The target is an RNA polymerase sigma-70 domain-containing protein from Bacillaceae.

Target sequence: MQSLNYEDQALWARWKEWKDPAAGDDLMRRYMPLVTYHVGRISIGLPKSVHKEDLISLGMLGLYDALEKFDPGRDLKFDTYASFRIRGAIIDGLRKEDWLPRTSREKKKK

Starting minibinder: MDIEELFFYIYISLMDIPNGIVEEVDEDEDDDDDDDEEEDEAIEMGLEIFMLIDDFYDLLMALYKSLNQ

Predicted starting complex, target first:
């Protein structure tokens, strides 16, 4: 008998009903592999100037946003919701950030 | 811009579509409790589109590199 579903329900209740920071931290750690998975998928096609650490930071913001907004009472699985938010945050950050290298020699107009 | 930057821009532009659709639904529907199923379906579709674009982009990159020799 696995108790993982029960522990997940209790963890989500602590987070959503009580805003327990320890529960939020546990959820972040539990779903961190999801962040690294999506960073790995996105990073395959990205320019060399984009570092995985930057993508992970963006994905973690997306995961945290998902934790704040997700309603565990919905039929949508959190893995699905979080995956969408993680990827969206990474893409949105890449769109808004200046990720290209800006060395003065290389950027001085070839 | 170089080719990698062009493909990256295309990738970001394609990914912006599902992200923007769900973001707008999320902002507009705060008071609409009974339409959660429509938001859930949009999110599921958005993620599927993300994954399809990833796979398609990987194929395009492989084809481009194969043809560009």
């Amino acid at each position: 008998m696995q108790s993982l579903n029960y522990e997940d329900q209790a963890l989500w209740a602590r987070w959503k009903e009580w805003k327990d920071p320890a529960a939020g931290d546990d959820l972040m750690r539990r779903y961190m592999p999801l962040v690294t998975y999506h960073v790995g998928r996105i990073s395959i096609g990205l320019p060399k100037s984009v570092h995985k650490e930057d993508l992970i930071s963006l994905g973690m913001l997306g995961l945290y946003d998902a934790l704040e907004k997700f309603d565990p009472g919905r039929d949508l699985k959190f893995d699905t919701y979080a995956s969408f938010r993680i990827r969206g945050a990474i893409i949105d950050g890449l769109r808004k950030e200046d990720w290209l290298p800006r060395t003065s020699r290389e950027k001085k107009k070839k | 811009m170089d080719i990698e930057e062009l493909f990256f821009y295309i990738y970001i532009s394609l990914m912006d579509i599902p992200n923007g659709i769900v973001e707008e639904v999320d902002e507009d529907e705060d008071d609409d409790d009974d339409d959660d199923e429509e938001e859930d379906e949009a999110i599921e579709m958005g993620l599927e589109i993300f994954m399809l674009i990833d796979d398609f982009y990987d194929l395009l990159m492989a084809l481009y590199k194969s043809l560009n020799q």

Every structure and effect described here comes from prediction, and none from a binding measurement.

The first variant, Val22→Thr in the binder's first helix, leaves the modelled interaction about the same. Both side chains rest against target Phe84, probably because threonine keeps valine's branched shape. The starting design remains the template.

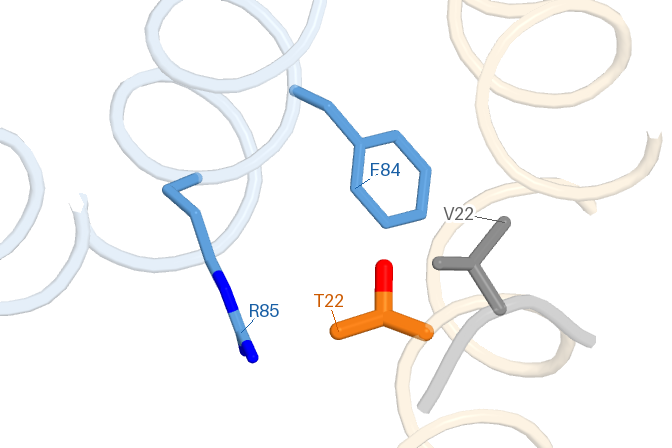
Val22→Thr beside target Phe84 and Arg85, with the old side chain gray, the new one orange and target residues blue. Here and below, any dashes link polar atoms that lie close in one sampled model; a bond that most other predictions lack is treated as absent in the text.

With Gly46→Lys in the second helix, the modelled interaction gets weaker. The glycine only grazes target Phe84, and the variant cannot be placed reliably. A long, charged side chain may fit poorly beside that ring, and the glycine stays.

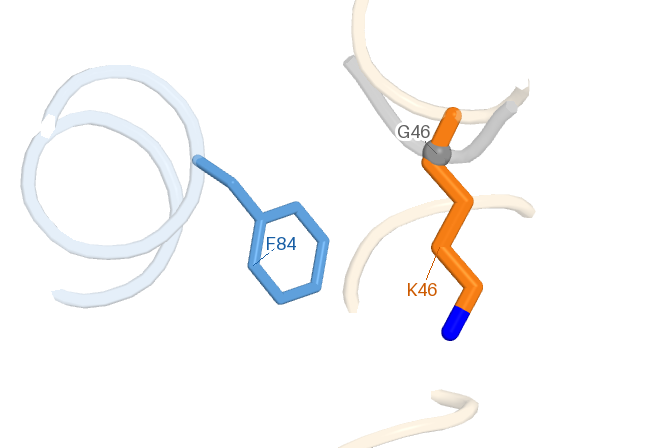
Gly46→Lys near target Phe84.

Combining Ile43→Val, Met51→Ser and Asp55→Glu weakens the modelled interaction. In the template, Ile43 nestles against target Leu76, Tyr81 and Phe84, Met51 lies at the edge of the interface, and Asp55 forms a salt bridge with target Arg41. Shortening Ile43 could loosen hydrophobic packing, but the variant's position is uncertain and no single mutation can be blamed. All three are dropped.

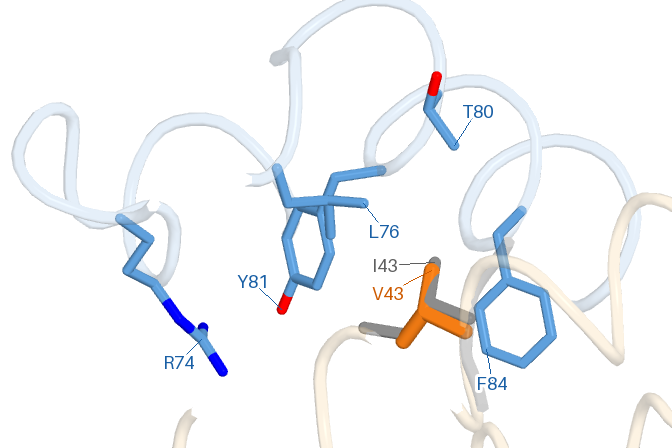
Ile43→Val among target Leu76, Tyr81 and Phe84.

Phe50→Met makes the modelled interaction stronger. Both residues lie against target Phe84 and Arg87, so the contacts alone do not explain the gain. Flexible methionine may settle between them more easily than a rigid ring. This variant becomes the template.

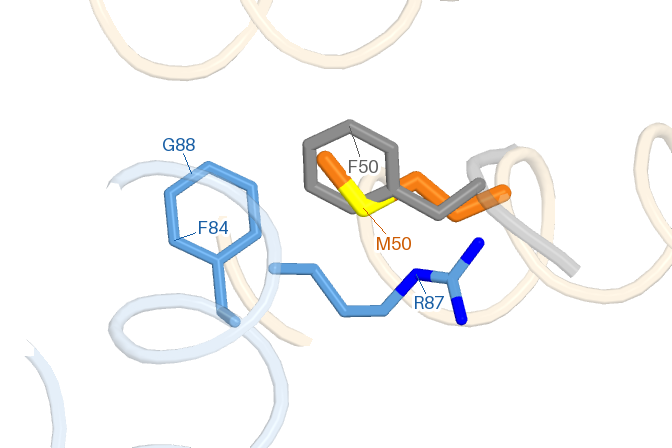
Phe50→Met beside target Phe84, Arg87 and Gly88.

Glu5→Asp makes little difference to the modelled interaction. The glutamate touches target Pro101, whereas the shorter aspartate only skims target Pro47. That contact seems to contribute little, and Glu5 is retained.

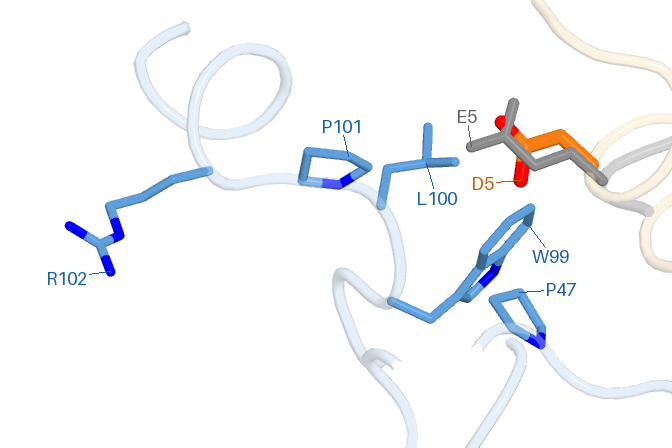
Glu5→Asp near target Pro47 and Pro101.

Under Leu6→Lys, Tyr11→Lys and Asp40→Asn, the modelled interaction grows stronger. Position 6 has no lasting target contact either way. Tyr11 hydrogen-bonds to target Arg87, while Lys11 reaches the backbone of target Ile42 and Ile44, where carbonyl oxygens would suit its positive tip. Asn40 trades a salt bridge with target Arg74 for hydrogen bonds to that residue and the backbone of target Asp75, still touching target Leu76.

Binder Phe8 also gains contacts with target Ile44 and Gly45, and binder Tyr9 with target Trp99. The new backbone bonds may help, though the mutations cannot be credited separately. All three enter the template.

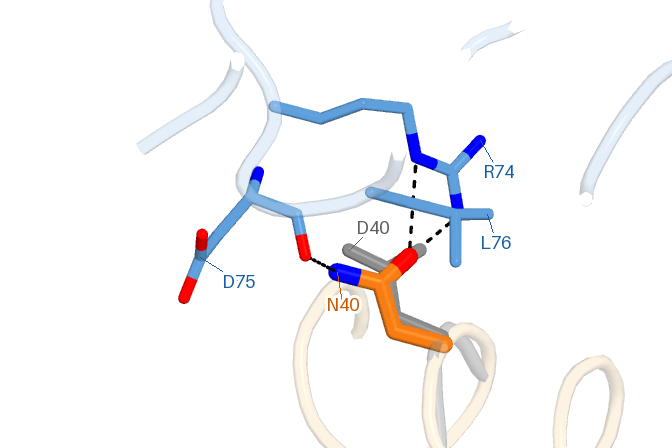
Asp40→Asn beside target Arg74, Asp75 and Leu76.

The modelled interaction becomes much weaker with Lys11→Tyr, Val22→Tyr and Met50→Lys, and no dependable placement emerges. The mutations remove the lysine that bonds to the target backbone, add bulk beside target Phe84 and put a positive charge near target Arg87. Earlier designs tolerate Tyr11, which casts suspicion on the other two without proving it. The template is unchanged.

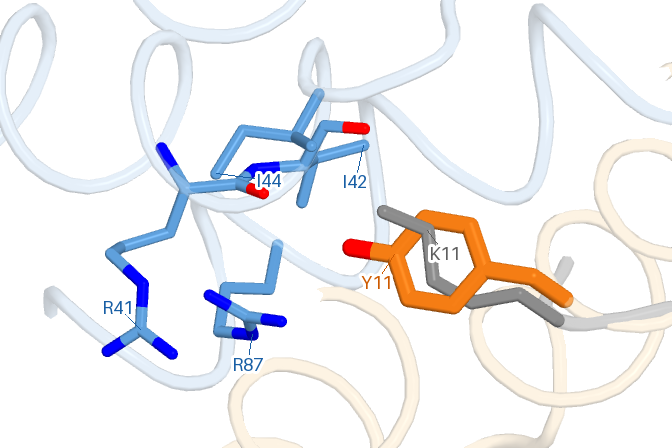
Lys11→Tyr, laid onto the earlier design's pose, near target Ile42, Ile44 and Arg87.

Tyr9→Ala holds the modelled interaction roughly level. The tyrosine leans on target Trp99, while alanine merely brushes target Leu100. The ring appears dispensable, but with no gain the template keeps it.

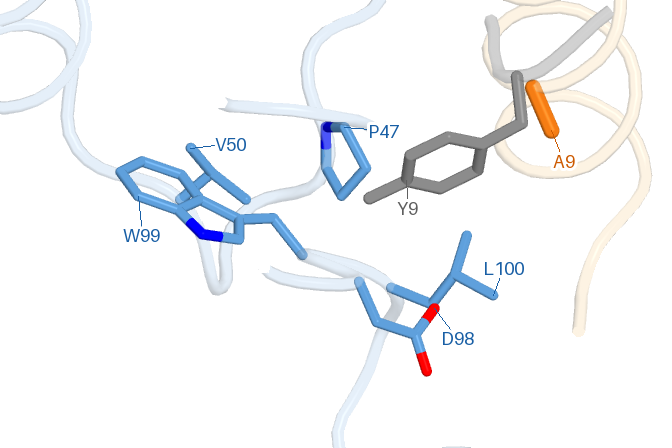
Tyr9→Ala near target Trp99 and Leu100.

Together, Glu4→Asp, Asp55→Gln and Asp58→Ser give a weaker modelled interaction. Position 4 hardly meets the target in either form. Asp55 and Asp58, however, both form salt bridges with target Arg41, which their neutral replacements cannot do, and binder Phe8 loses target Ile44. The loss of charge pairing is the likeliest cause, and the variant is set aside.

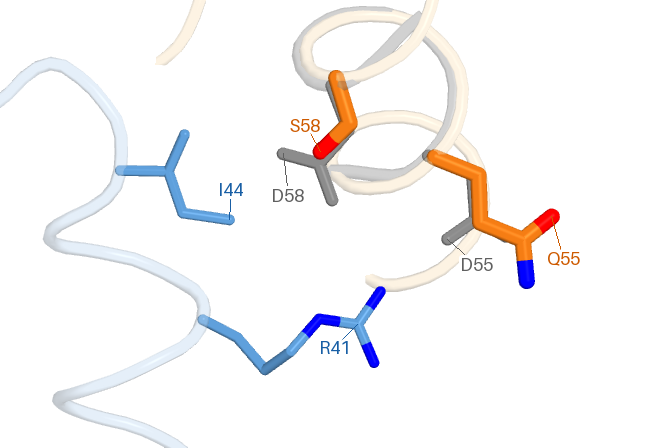
Asp58→Ser and Asp55→Gln near target Arg41 and Ile44.

Ile12→Gln weakens the modelled interaction sharply. Isoleucine sits against target Leu94 and Arg95, whereas glutamine meets target Leu100 instead. The effect spreads along the helix, as binder Phe8 loses target Ile44 and Pro47 and picks up Leu100. A polar amide seems a poor substitute in this hydrophobic patch, so Ile12 stays.

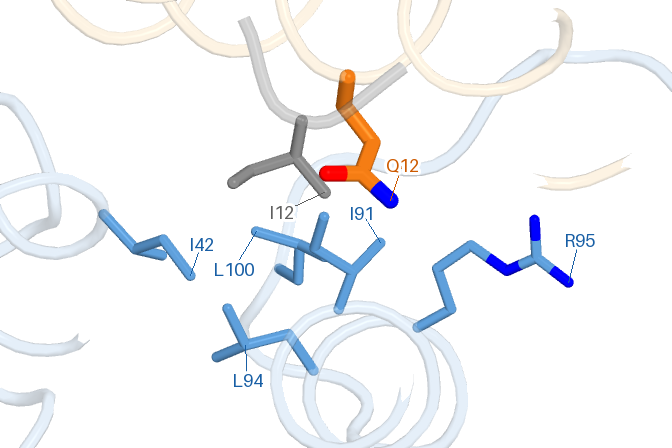
Ile12→Gln among target Leu94, Arg95 and Leu100.

A variant carrying Glu23→His, Leu47→Ile and Asp54→Leu has a far weaker modelled interaction. Its position on the target is uncertain, so the template supplies the only clues. There, Glu23 is close to the like charge of target Asp92, Leu47 fits against target Thr80, Ser83 and Phe84, and Asp54 pairs with target Arg87. Losing that salt bridge or altering the branching at position 47 could outweigh any relief from repulsion. None of the three is kept.

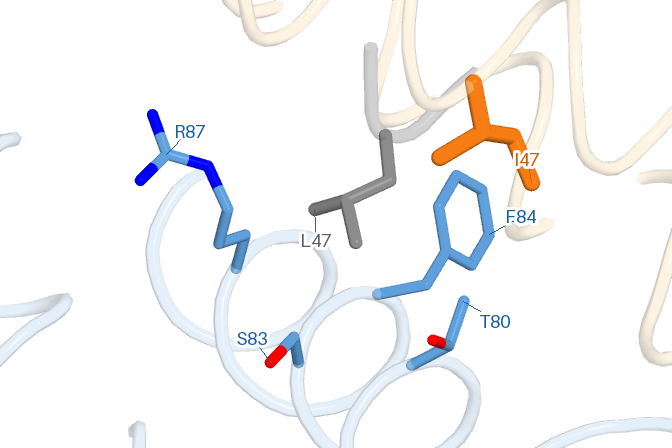
Leu47→Ile, laid onto the earlier design's pose, beside target Thr80, Ser83 and Phe84.

Asp16→Ala, Gly20→Asp and Asp36→Gln strengthen the modelled interaction. Asp16 forms a salt bridge with target Arg95 but lies near the negative target Asp92. Ala16 keeps a simple contact with the arginine, while Asp20, one helical turn along, takes over both the salt bridge and the awkward closeness to the aspartate.

Gln36 removes a like-charge encounter with target Asp71 and rests against target Arg74. Less repulsion there is a plausible benefit, as is alanine's preference for helices, but neither is tested alone. This is the new template.

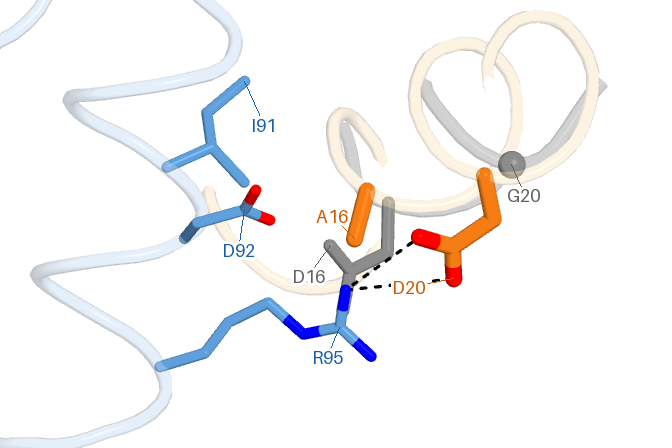
Asp16→Ala and Gly20→Asp near target Asp92 and Arg95.

With Tyr9→Ala, Asp26→Tyr and Tyr57→His, the modelled interaction gets stronger. Ala9 keeps contact with target Trp99 but gives up target Pro47. Tyr26 exchanges a salt bridge with target Arg85 for glancing contacts, and His57 retains target Ile44 while losing target Gly45.

These local losses do not explain the gain. Binder Lys11, however, adds a hydrogen bond to the backbone of target Arg41 and a contact with target Ile42, which may reflect better seating of the first helix. Tyr9→Ala alone was neutral on an earlier template, hinting that the other mutations or the combination matter. All three are carried forward.

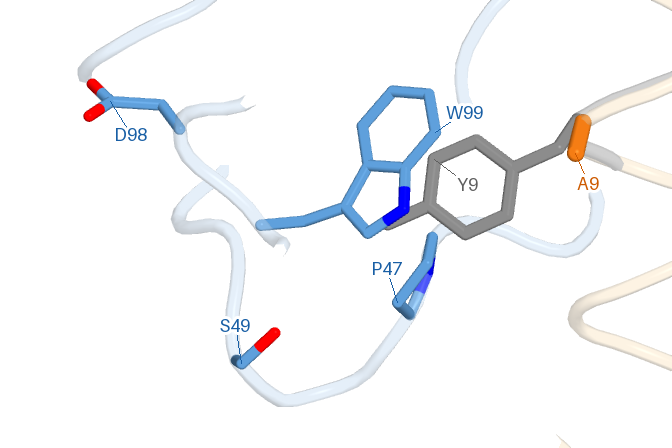
Tyr9→Ala near target Pro47 and Trp99.

On this template, Glu5→Asp leaves the modelled interaction essentially unchanged. Either acid touches target Pro47, and a new salt bridge between binder Glu27 and target Arg85 brings no clear advantage. Glu5 remains.

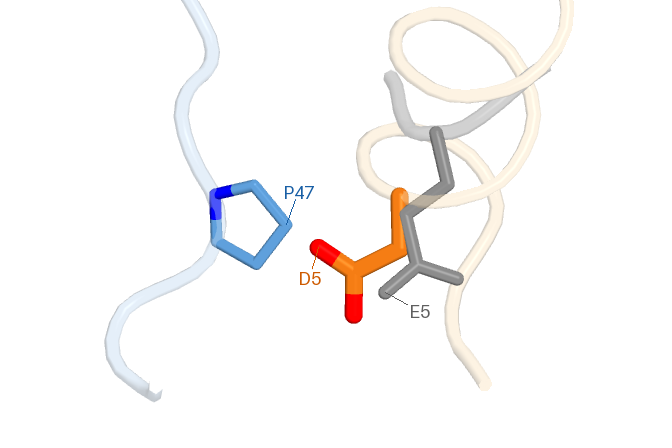
Glu5→Asp beside target Pro47.

Phe8→Ile, Ala9→Val and Lys11→Met make the modelled interaction much weaker. Phe8 spans target Gly45, Leu46, Pro47, Leu94 and Trp99, of which the smaller isoleucine reaches only Pro47 and Trp99. Val9 touches the tryptophan as alanine does. Met11 lacks lysine's amino group and loses its backbone hydrogen bonds, making no lasting contact at all. The damage probably comes from positions 8 and 11, in unknown shares, and the variant is discarded.

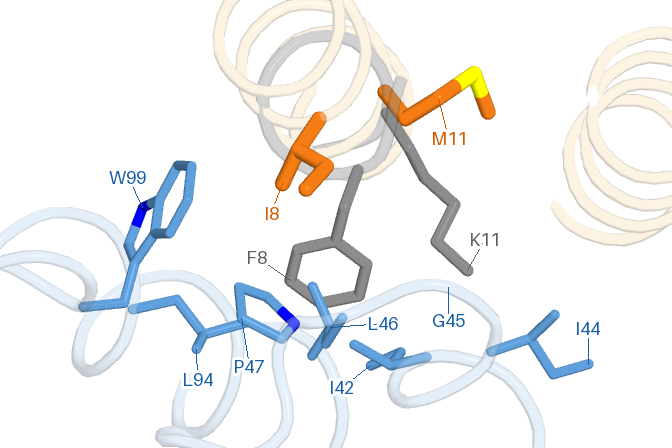
Phe8→Ile and Lys11→Met near target Ile42, Ile44, Pro47, Leu94 and Trp99.

The modelled interaction gets weaker with Asp54→Met. Methionine still touches target Arg41 and adds target Ile42, but the salt bridge to target Arg87 is gone. Binder Lys11 also loses part of its hold on target Arg41 and Ile42. Extra hydrophobic contact apparently cannot replace the negative charge, which also fits the earlier variant containing Leu54. The template keeps Asp54.

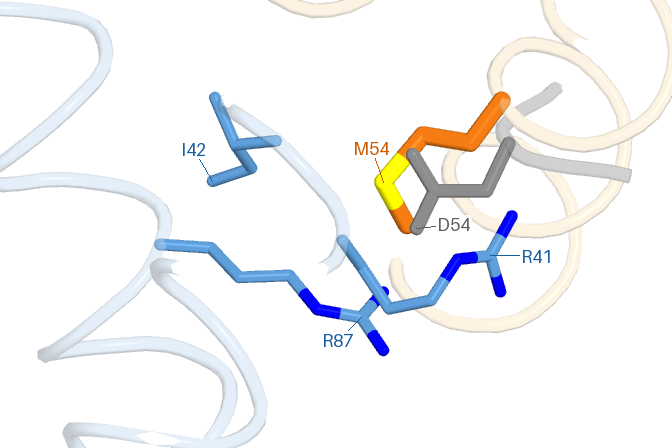
Asp54→Met among target Arg41, Ile42 and Arg87.

Phe8→Trp, Asn40→Met and Asp58→Asn yield a weaker modelled interaction. Tryptophan keeps most of phenylalanine's contacts, adding target Val50 and a hydrogen bond to the backbone of target Ile42, but loses target Trp99. Binder Lys11 meanwhile loses its bond to target Ile44. Met40 retains target Leu76 without asparagine's hydrogen bonds, and Asn58 gives up the salt bridge to target Arg41. The polar losses may outweigh whatever the larger ring offers, though its own effect is unresolved. These mutations are not adopted.

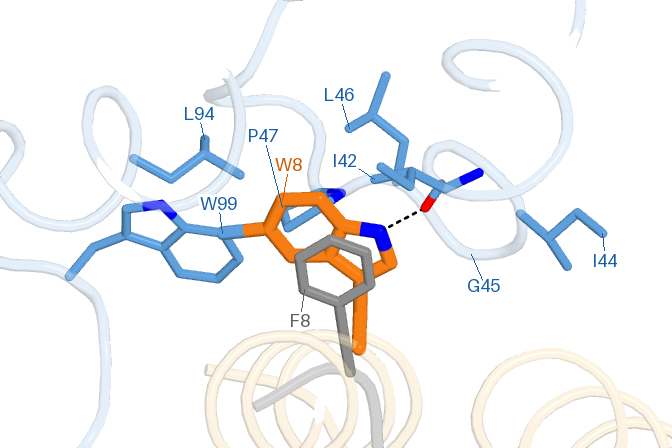
Phe8→Trp among target Ile42, Pro47, Leu94 and Trp99.

The best design overall is the template formed by adding Tyr9→Ala, Asp26→Tyr and Tyr57→His. It also carries Leu6→Lys, Tyr11→Lys, Asp16→Ala, Gly20→Asp, Asp36→Gln, Asp40→Asn and Phe50→Met. Its modelled interaction is far stronger than that of the starting design, and its interface is predicted with confidence.

Final sequence: MDIEEKFFAIKISLMAIPNDIVEEVYEDEDDDDDDQEEENEAIEMGLEIMMLIDDFHDLLMALYKSLNQ

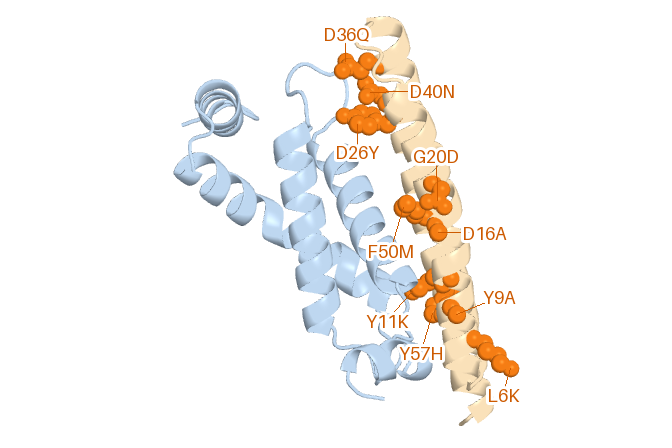
The final complex, with the target pale blue, the binder pale orange and side chains that differ from the start as orange spheres.

The predictions favor a binder that covers two hydrophobic areas of this target. On the first helix, Phe8 and Ile12 meet the patch around target Pro47, Leu94 and Trp99, with Met15 nearby on target Ile91. On the second, Ile43, Leu47 and Met50 cover target Phe84 and its neighbors. The clearest single-mutation evidence supports a nonpolar residue at position 12 and methionine over phenylalanine at 50.

Around these areas, the predictions favor acids facing the target's arginines: Asp54 for Arg87, Asp55 and Asp58 for Arg41, Glu39 for Arg74 and Asp20 for Arg95. They also favor Lys11 and Asn40, which hydrogen-bond to the target backbone, and a neutral residue at 36 near target Asp71. Apart from Asp54, these preferences rest on combined mutations or on contacts alone.

Binder positions 5, 9 and 22 tolerate the single substitutions tried. The changes predicted to be worth avoiding are glutamine at 12, lysine at 46 and a hydrophobic residue at 54, and probably also shrinking Phe8, stripping the amino group from Lys11 or neutralizing the acids that face target Arg41.